# Nanobody variants against tRNA 5-methylaminomethyl-2-thiouridine synthase

A phenylalanine, set in a loop just ahead of three consecutive aspartates, is the most distinctive residue of this site on tRNA 5-methylaminomethyl-2-thiouridine synthase. Hydrophobic strand residues and a partly charged helix lie nearby. All structures and binding outcomes here were computed, and none was tested experimentally.

Target sequence, possibly a single domain of the enzyme: MPRYFFHIDNHKPFRDDDGEELPDDNAAWREALRTLRTLESNLDPGQHWRLSVRGPRGPLFDITVDTARLG

Starting binder, a 124-residue nanobody (VHH): QVQLVESGGGLVQPGGSLRLSCAASGFTSSNHAMGWFRQDPGKEREFVAALLWNGVPLAYADSVKGRFTISRDNAKNTLYLQMNNPKPEDTAVYYCARAQYKLSLSDPEDVGYWGQGTQVTVSS

The predicted pose of the binder on its target:
């Protein structure tokens, strides 16, 4: 199975050096979305999160969340 | 073998503090989110807090935000929950949890491994 690596960049960079074997790119995307669900429940204005997924051929998915209060 | 062992539960007064510990052993990888859930008898386990394995907090339940702090000691491979200003509604069995997949830990179905639980009772 292909190996995928999940990195988070928010206040302190997190680098997944071990990775996880997943069946395909769609499974890696679903794992990224599950991670986003965990973050979503506690997002406040003024935050920045970046979730990066790397696959066997390098960068695969990128999710960036920026929140702000404008008024 | 794979184990999560909680400790530090007990009786605490409202407005006091208590620190729960979870010793993790037997895992081949340290790259999964870990956290705490809690359960009243006859109810489902509810999310309390989660952090990334590098020690960065990922989320807190609204009901504990600002009062509880999750942390980790990498040298001891131990997860902590610092419970400040506990309230009677915080009375529950607290479970250490490790994510089934790397970073998702918001519902019990996300959990790959549970500890045995430790009772916390906040006097009313």
């Amino acid at each position: 199975m292909p190996r995928y690596f999940f990195h988070i960049d928010n206040h302190k960079p997190f680098r997944d050096d071990d990775g996880e074997e997943l069946p395909d790119d769609n499974a890696a995307w679903r794992e990224a979305l599950r991670t986003l669900r965990t973050l979503e429940s506690n997002l406040d204005p003024g935050q920045h999160w970046r979730l990066s997924v790397r696959g066997p051929r390098g960068p695969l998915f990128d999710i960036t969340v920026d929140t702000a209060r404008l008024g | 073998q794979v184990q999560l062992v909680e400790s530090g539960g007990g009786l605490v007064q409202p407005g006091g503090s208590l620190r729960l510990s979870c010793a993790a052993s037997g895992f081949t990888s340290s790259n999964h989110a870990m956290g705490w859930f809690r359960q009243d008898p006859g109810k489902e386990r509810e999310f309390v807090a989660a952090l990334l394995w590098n020690g960065v907090p990922l989320a807190y339940a609204d009901s504990v935000k600002g009062r509880f702090t999750i942390s980790r000691d990498n040298a001891k491979n131990t997860l902590y929950l610092q419970m400040n200003n506990p309230k009677p509604e915080d009375t529950a069995v607290y479970y250490c949890a490790r994510a089934q997949y790397k970073l998702s830990l918001s519902d019990p179905e996300d959990v790959g491994y549970w500890g045995q639980g430790t009772q916390v009772t906040v006097s009313s």

Numbering is sequential along each chain and follows no antibody scheme. Each variant was made from, and compared with, the best design so far, called the parent. The starting design could not be placed reliably on the target, so its contacts were unknown.

## The CDR2 and CDR3 loops

A99→S added a hydroxyl near the base of CDR3. Against the target, it made for an essentially unchanged binder in the prediction, and it was not kept. S99 formed no consistent contact, suggesting that the hydroxyl had no partner on the target.

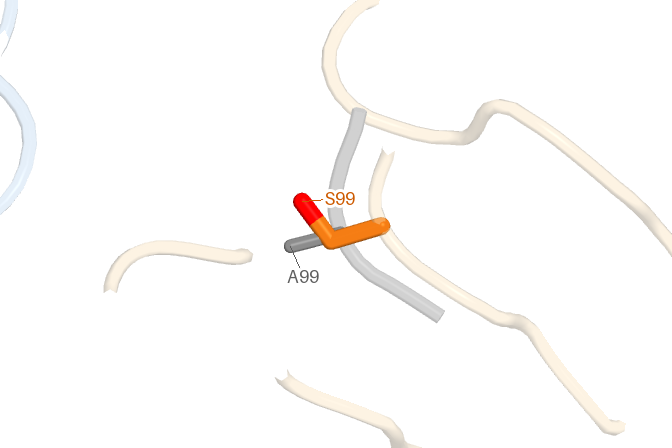
A99→S, with no target residue near enough to draw; close-ups show the old side chain in gray, the new in orange and target residues in blue. The close-ups each come from a single predicted structure, whose polar contacts are dashed; the description keeps to bonds found in a majority of the models.

L58→F exchanged an aliphatic CDR2 side chain for an aromatic one. This variant was expected to bind about as avidly as the parent. The larger hydrophobic surface left the binding mode unresolved.

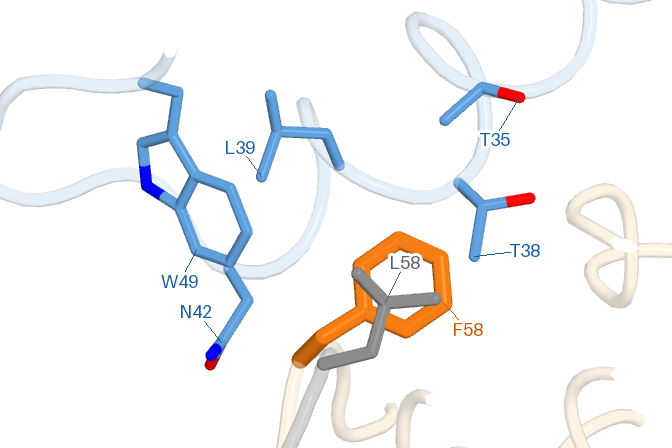
L58→F with target residues T35, T38, L39, N42 and W49.

Y101→Q replaced an aromatic ring in CDR3 with a flexible amide. Bearing this mutation, the binder was predicted to bind with much the same strength. Its placement remained too uncertain to assign contacts.

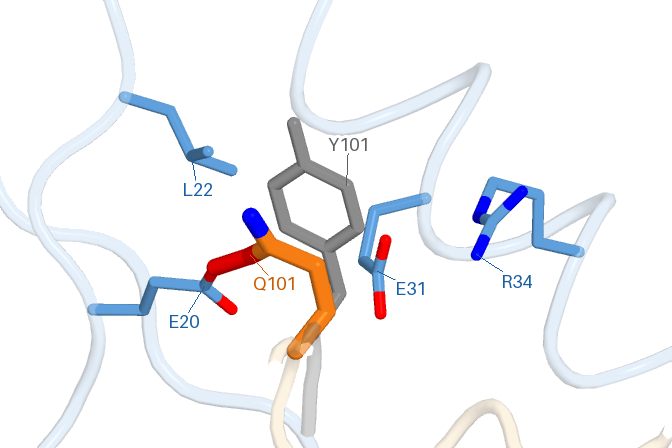
Y101→Q with target residues E20, L22, E31 and R34.

N54→Q in CDR2 and D107→E in CDR3 each lengthened a side chain by one methylene while preserving its functional group. Computed binding held steady. The extra reach did not establish a dependable orientation.

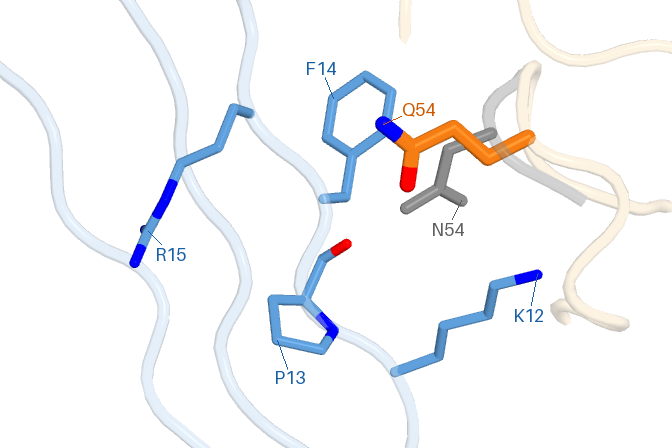
N54→Q with target residues K12, P13, F14 and R15.

S104→K put a long, positively charged side chain in the middle of CDR3. The variant was a weaker predicted binder and was discarded. Neither it nor the parent docked convincingly, so crowding or repulsion near the target's R34 was only a tentative explanation.

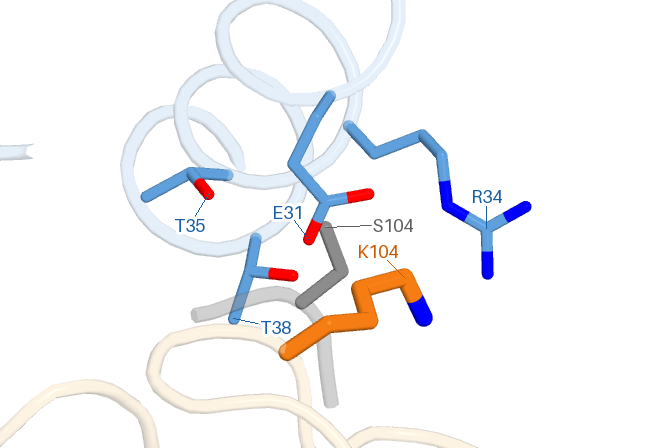
S104→K with target residues E31, R34, T35 and T38.

L52→M gave CDR2 an unbranched, more flexible hydrophobic residue. In the model, this made for neither a better nor a worse binder. The complex was still poorly defined.

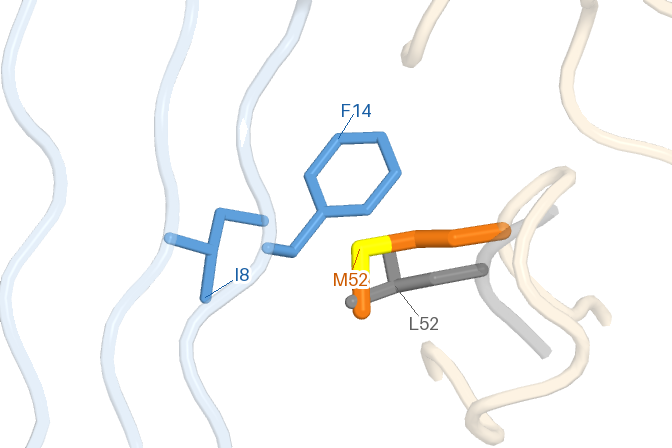
L52→M with target residues I8 and F14.

A59→G removed a methyl group from CDR2, while Y101→R added a positive charge to CDR3. The double mutant was expected to bind about as avidly as the parent and was not retained. G59 grazed the target's N42. R101 formed salt bridges with the target's E20 and E31 and lay against E31, but it also approached R34, whose like charge may have offset the attraction.

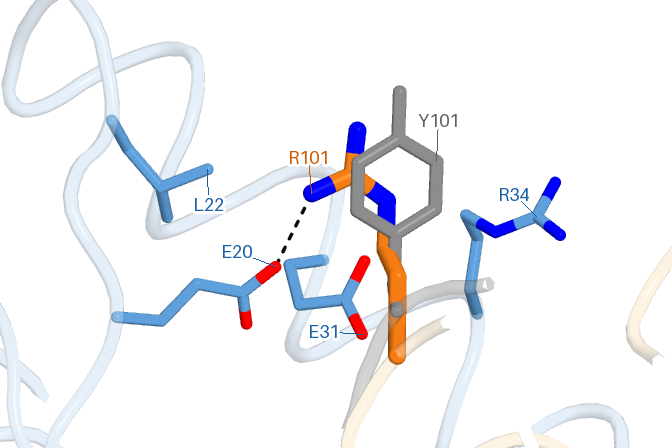
Y101→R with target residues E20, L22, E31 and R34.

V56→T swapped a methyl for a hydroxyl in CDR2 with little change of shape. With this mutation, predicted binding strength was about the same. No trustworthy contacts emerged.

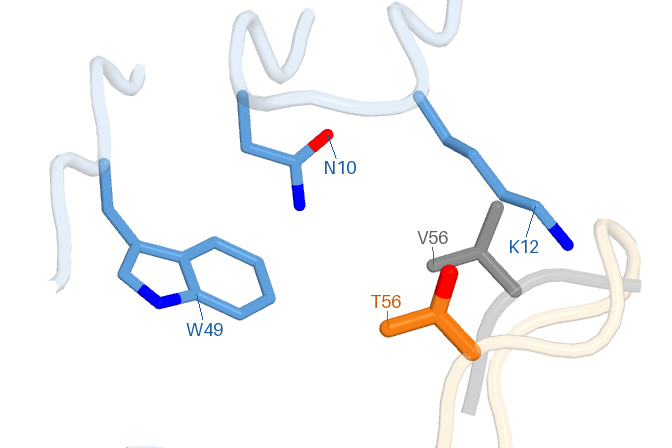
V56→T with target residues N10, K12 and W49.

L103→F enlarged a hydrophobic residue in CDR3. Modelled binding stayed level. With the orientation still unsettled, the fit of the ring could not be judged.

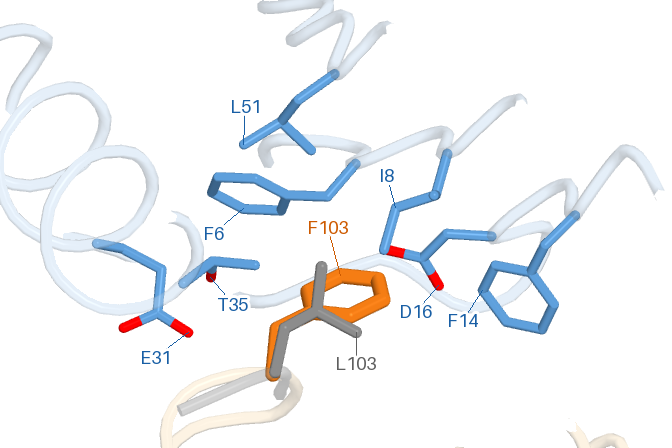
L103→F with target residues F6, I8, F14, D16, E31, T35 and L51.

Y101→L placed a smaller, wholly nonpolar side chain at this CDR3 position. The variant was computed to be about as effective as the parent, and it too lacked a defined binding mode. Glutamine, arginine and leucine had thus revealed no preference here, although the uncertain parent limited that conclusion.

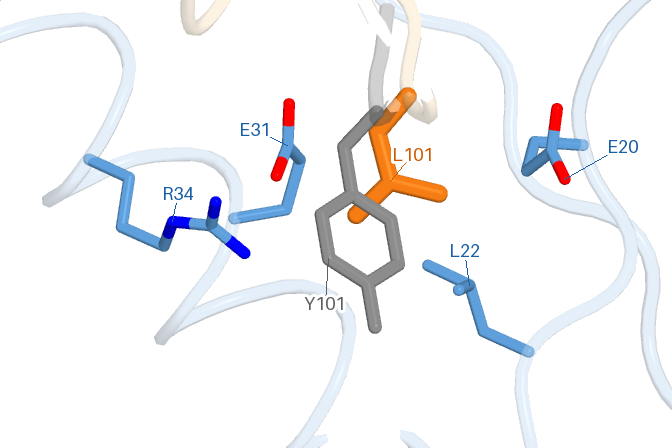
Y101→L with target residues E20, L22, E31 and R34.

## CDR1 and the middle of CDR3

N31→K introduced a positive charge into CDR1. It made for a binder of roughly unchanged predicted strength, and the starting design remained the parent. Lysine can pair with aspartates such as the target's D16 to D18, but no such pairing could be established.

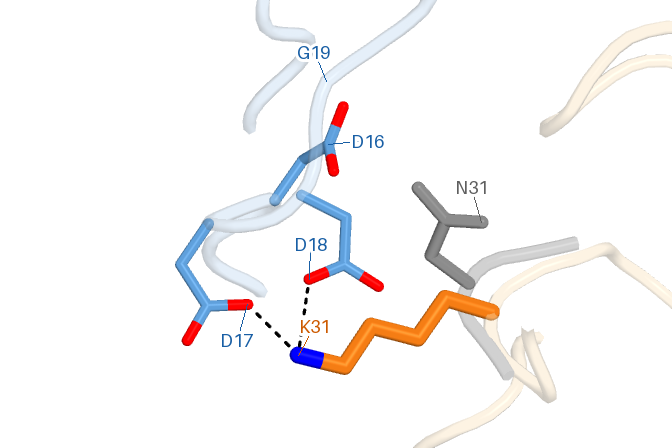
N31→K with target residues D16, D17, D18 and G19.

S104→A removed the hydroxyl from the CDR3 serine, whose contacts were unknown. This variant was expected to bind more avidly and became the parent. The complex was now defined well enough to show A104 resting against R34 on the target's helix. Arginine has an aliphatic stem that a methyl group can cover without burying a polar atom. Together with the lysine result, this suggested that the position favored a small, nonpolar residue.

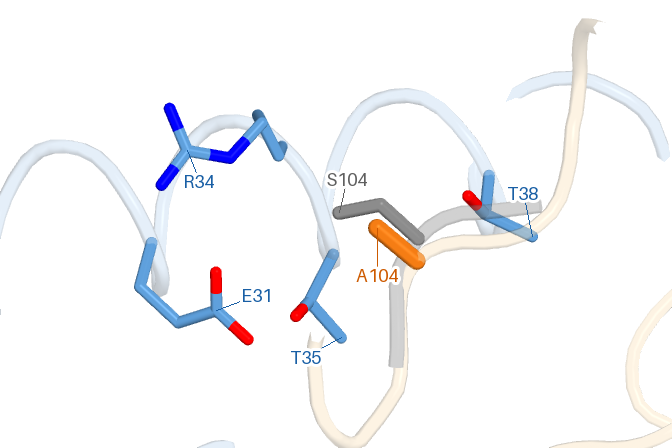
S104→A with target residues E31, R34, T35 and T38.

## Around the target's phenylalanine and acidic loop

W53→S removed a large CDR2 ring that had rested on the target's F14. Bearing this mutation, the binder was predicted to bind more strongly, and it became the parent.

S53 only brushed F14, but contacts shifted elsewhere. The binder's L103 reached the target's F6, and its framework residue K65 hydrogen-bonded to the backbone of the target's S41. The binder's A59 moved from the target's N42 to T38, and the backbone of its Y60 lost a hydrogen bond to N42. The tryptophan may have propped the binder in a less favorable position, so that removing it allowed better seating overall.

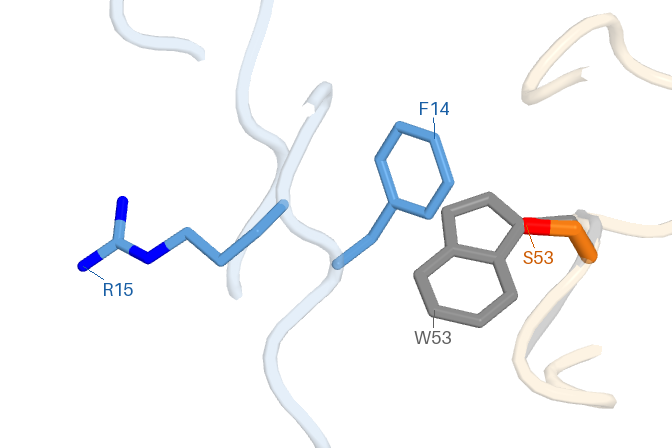
W53→S with target residues F14 and R15.

S29→K in CDR1 was combined with L52→V in CDR2. S29 had lightly touched the target's D18, and L52 had lain against its I8 and F14. Predicted binding held steady, and the pair was not kept.

In a shifted pose, K29 lay along D18 and hydrogen-bonded to the backbone of the target's G19, but came near the like-charged R3. The binder's S30 and N31 gained backbone hydrogen bonds to D18, and N31 also leaned on it. The shorter V52 kept F14 but lost I8, and the new contacts of the binder's A59, K65 and L103 disappeared. Gains at the acidic loop appeared to cancel losses elsewhere.

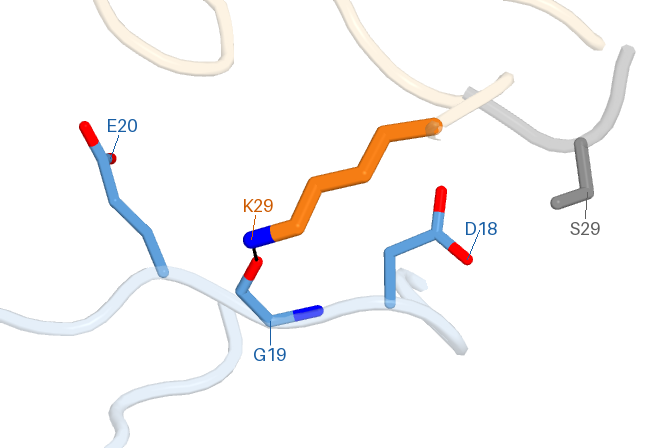
S29→K with target residues D18, G19 and E20, the old binder overlaid on the new pose.

V56→T and P57→I changed adjacent CDR2 residues. V56 had rested on the target's K12, and P57 had just reached its W49. The variant was a stronger predicted binder and replaced the parent.

T56 now lay against W49, while I57 made glancing contact with the target's N42 and W49. The binder's N54 gained packing against K12, and its A59 lost contact with the target's T38. Removing the proline's backbone constraint may have let the loop settle against the tryptophan. V56→T alone had been neutral, but in a different, poorly placed parent, so neither mutation could be given the credit.

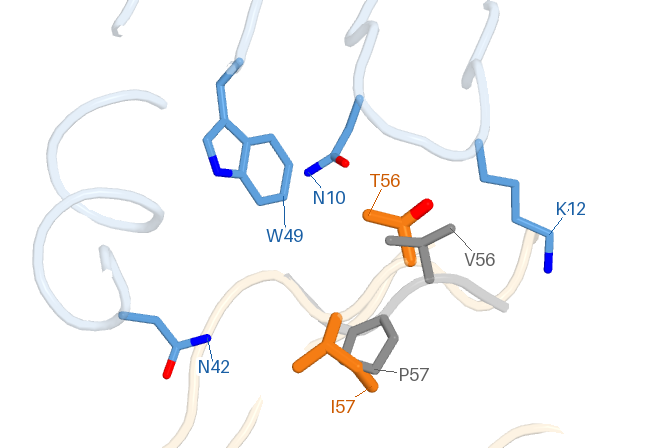
V56→T and P57→I with target residues N10, K12, N42 and W49.

S30→N and H32→Y altered CDR1 residues that had no persistent contact with the target. Together they made for a better binder in the prediction and were carried forward. Neither new side chain engaged the target consistently. Packing was also lost between the binder's N54 and the target's K12, and between its L103 and the target's T35. The contacts did not explain the gain, although an effect on loop shape was possible.

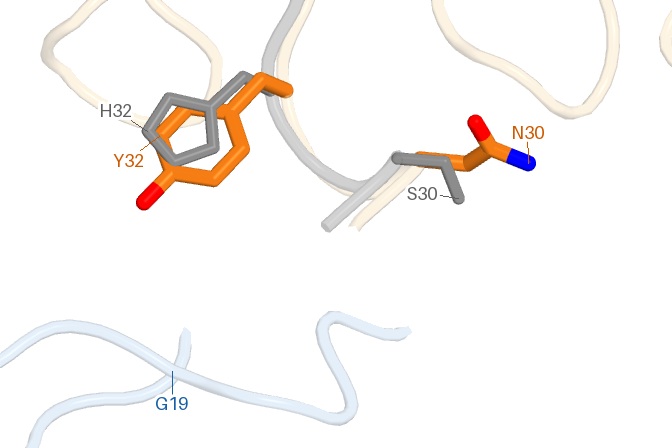
S30→N and H32→Y with target residue G19.

L52→Y in CDR2 was paired with K102→R in CDR3. L52 had covered the target's I8 and F14. K102 had lain against the target's F6, D16, G19 and E20, with salt bridges to D16 and D18 and a hydrogen bond to the G19 backbone. The variant was expected to bind far less avidly and was discarded.

Y52 still contacted I8 and F14. R102 bridged to D16 and E20 and rested on G19 and E20, but lost the D18 bridge, the G19 hydrogen bond and the packing on F6 and D16. The binder's L103 regained the target's T35, whereas its N54 lost a backbone hydrogen bond to K12 and its T56 left W49. The broad guanidinium may have fitted the acidic loop poorly, or the bulky tyrosine may have displaced CDR2; the two effects were not separated.

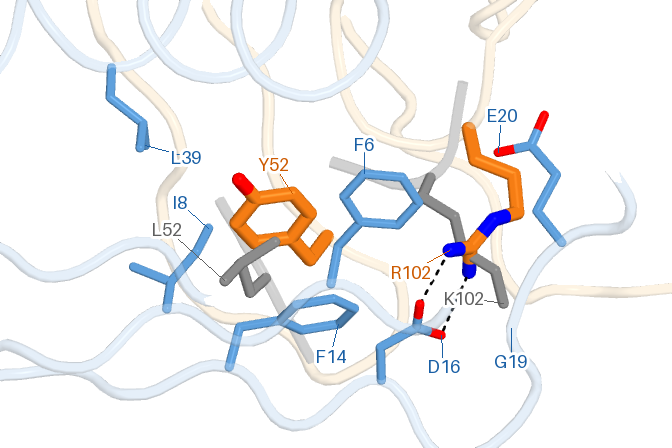
K102→R and L52→Y with target residues F6, I8, F14, D16, G19, E20 and L39.

## The resulting interface

The best design carried S30→N, H32→Y, W53→S, V56→T, P57→I and S104→A. Its predicted binding was far better than that of the starting design, with moderate confidence in the modelled interface.

Final sequence: QVQLVESGGGLVQPGGSLRLSCAASGFTSNNYAMGWFRQDPGKEREFVAALLSNGTILAYADSVKGRFTISRDNAKNTLYLQMNNPKPEDTAVYYCARAQYKLALSDPEDVGYWGQGTQVTVSS

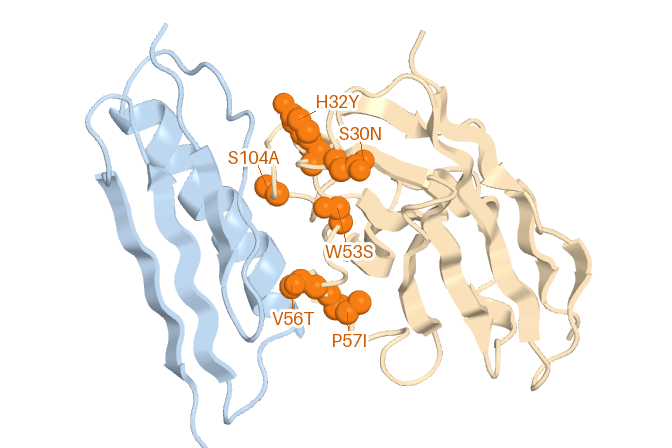
The whole final complex, with the target in pale blue, the binder in pale orange and side chains that differ from the start as orange spheres.

The predictions favored hydrophobic cover for the target's F6, I8 and F14, supplied by the binder's L52 and L103. Beside this patch, the binder's K102 laid its aliphatic stem on F6 and paired its charge with the target's D16 and D18. Small polar residues lined the same loop: the binder's S29 and N31 hydrogen-bonded to D18, and its N54 to K12 and the P13 backbone, with N31 and N54 also resting on F14.

Along the target's helix, the models favored a small, nonpolar residue at binder position 104, against R34. The binder's Y101 covered E31 and R34, its L58 covered T38 and L39, and its S106 and the backbone of its L105 engaged T38. At the edges, the binder's T56 met the target's W49 and its K65 bonded to the S41 backbone. Many of these residues were never varied alone in a well-placed parent, so they represent compatible choices and may not be optimal.

The predictions argued against lysine at binder position 104, tryptophan at 53, and tyrosine at 52 combined with arginine at 102. Added positive charges at 29 and 101, each tested with another mutation, approached target arginines and brought no net predicted gain. Overall, the models favored compact side chains at the hydrophobic patch and the helix, with a well-placed lysine in the acidic loop.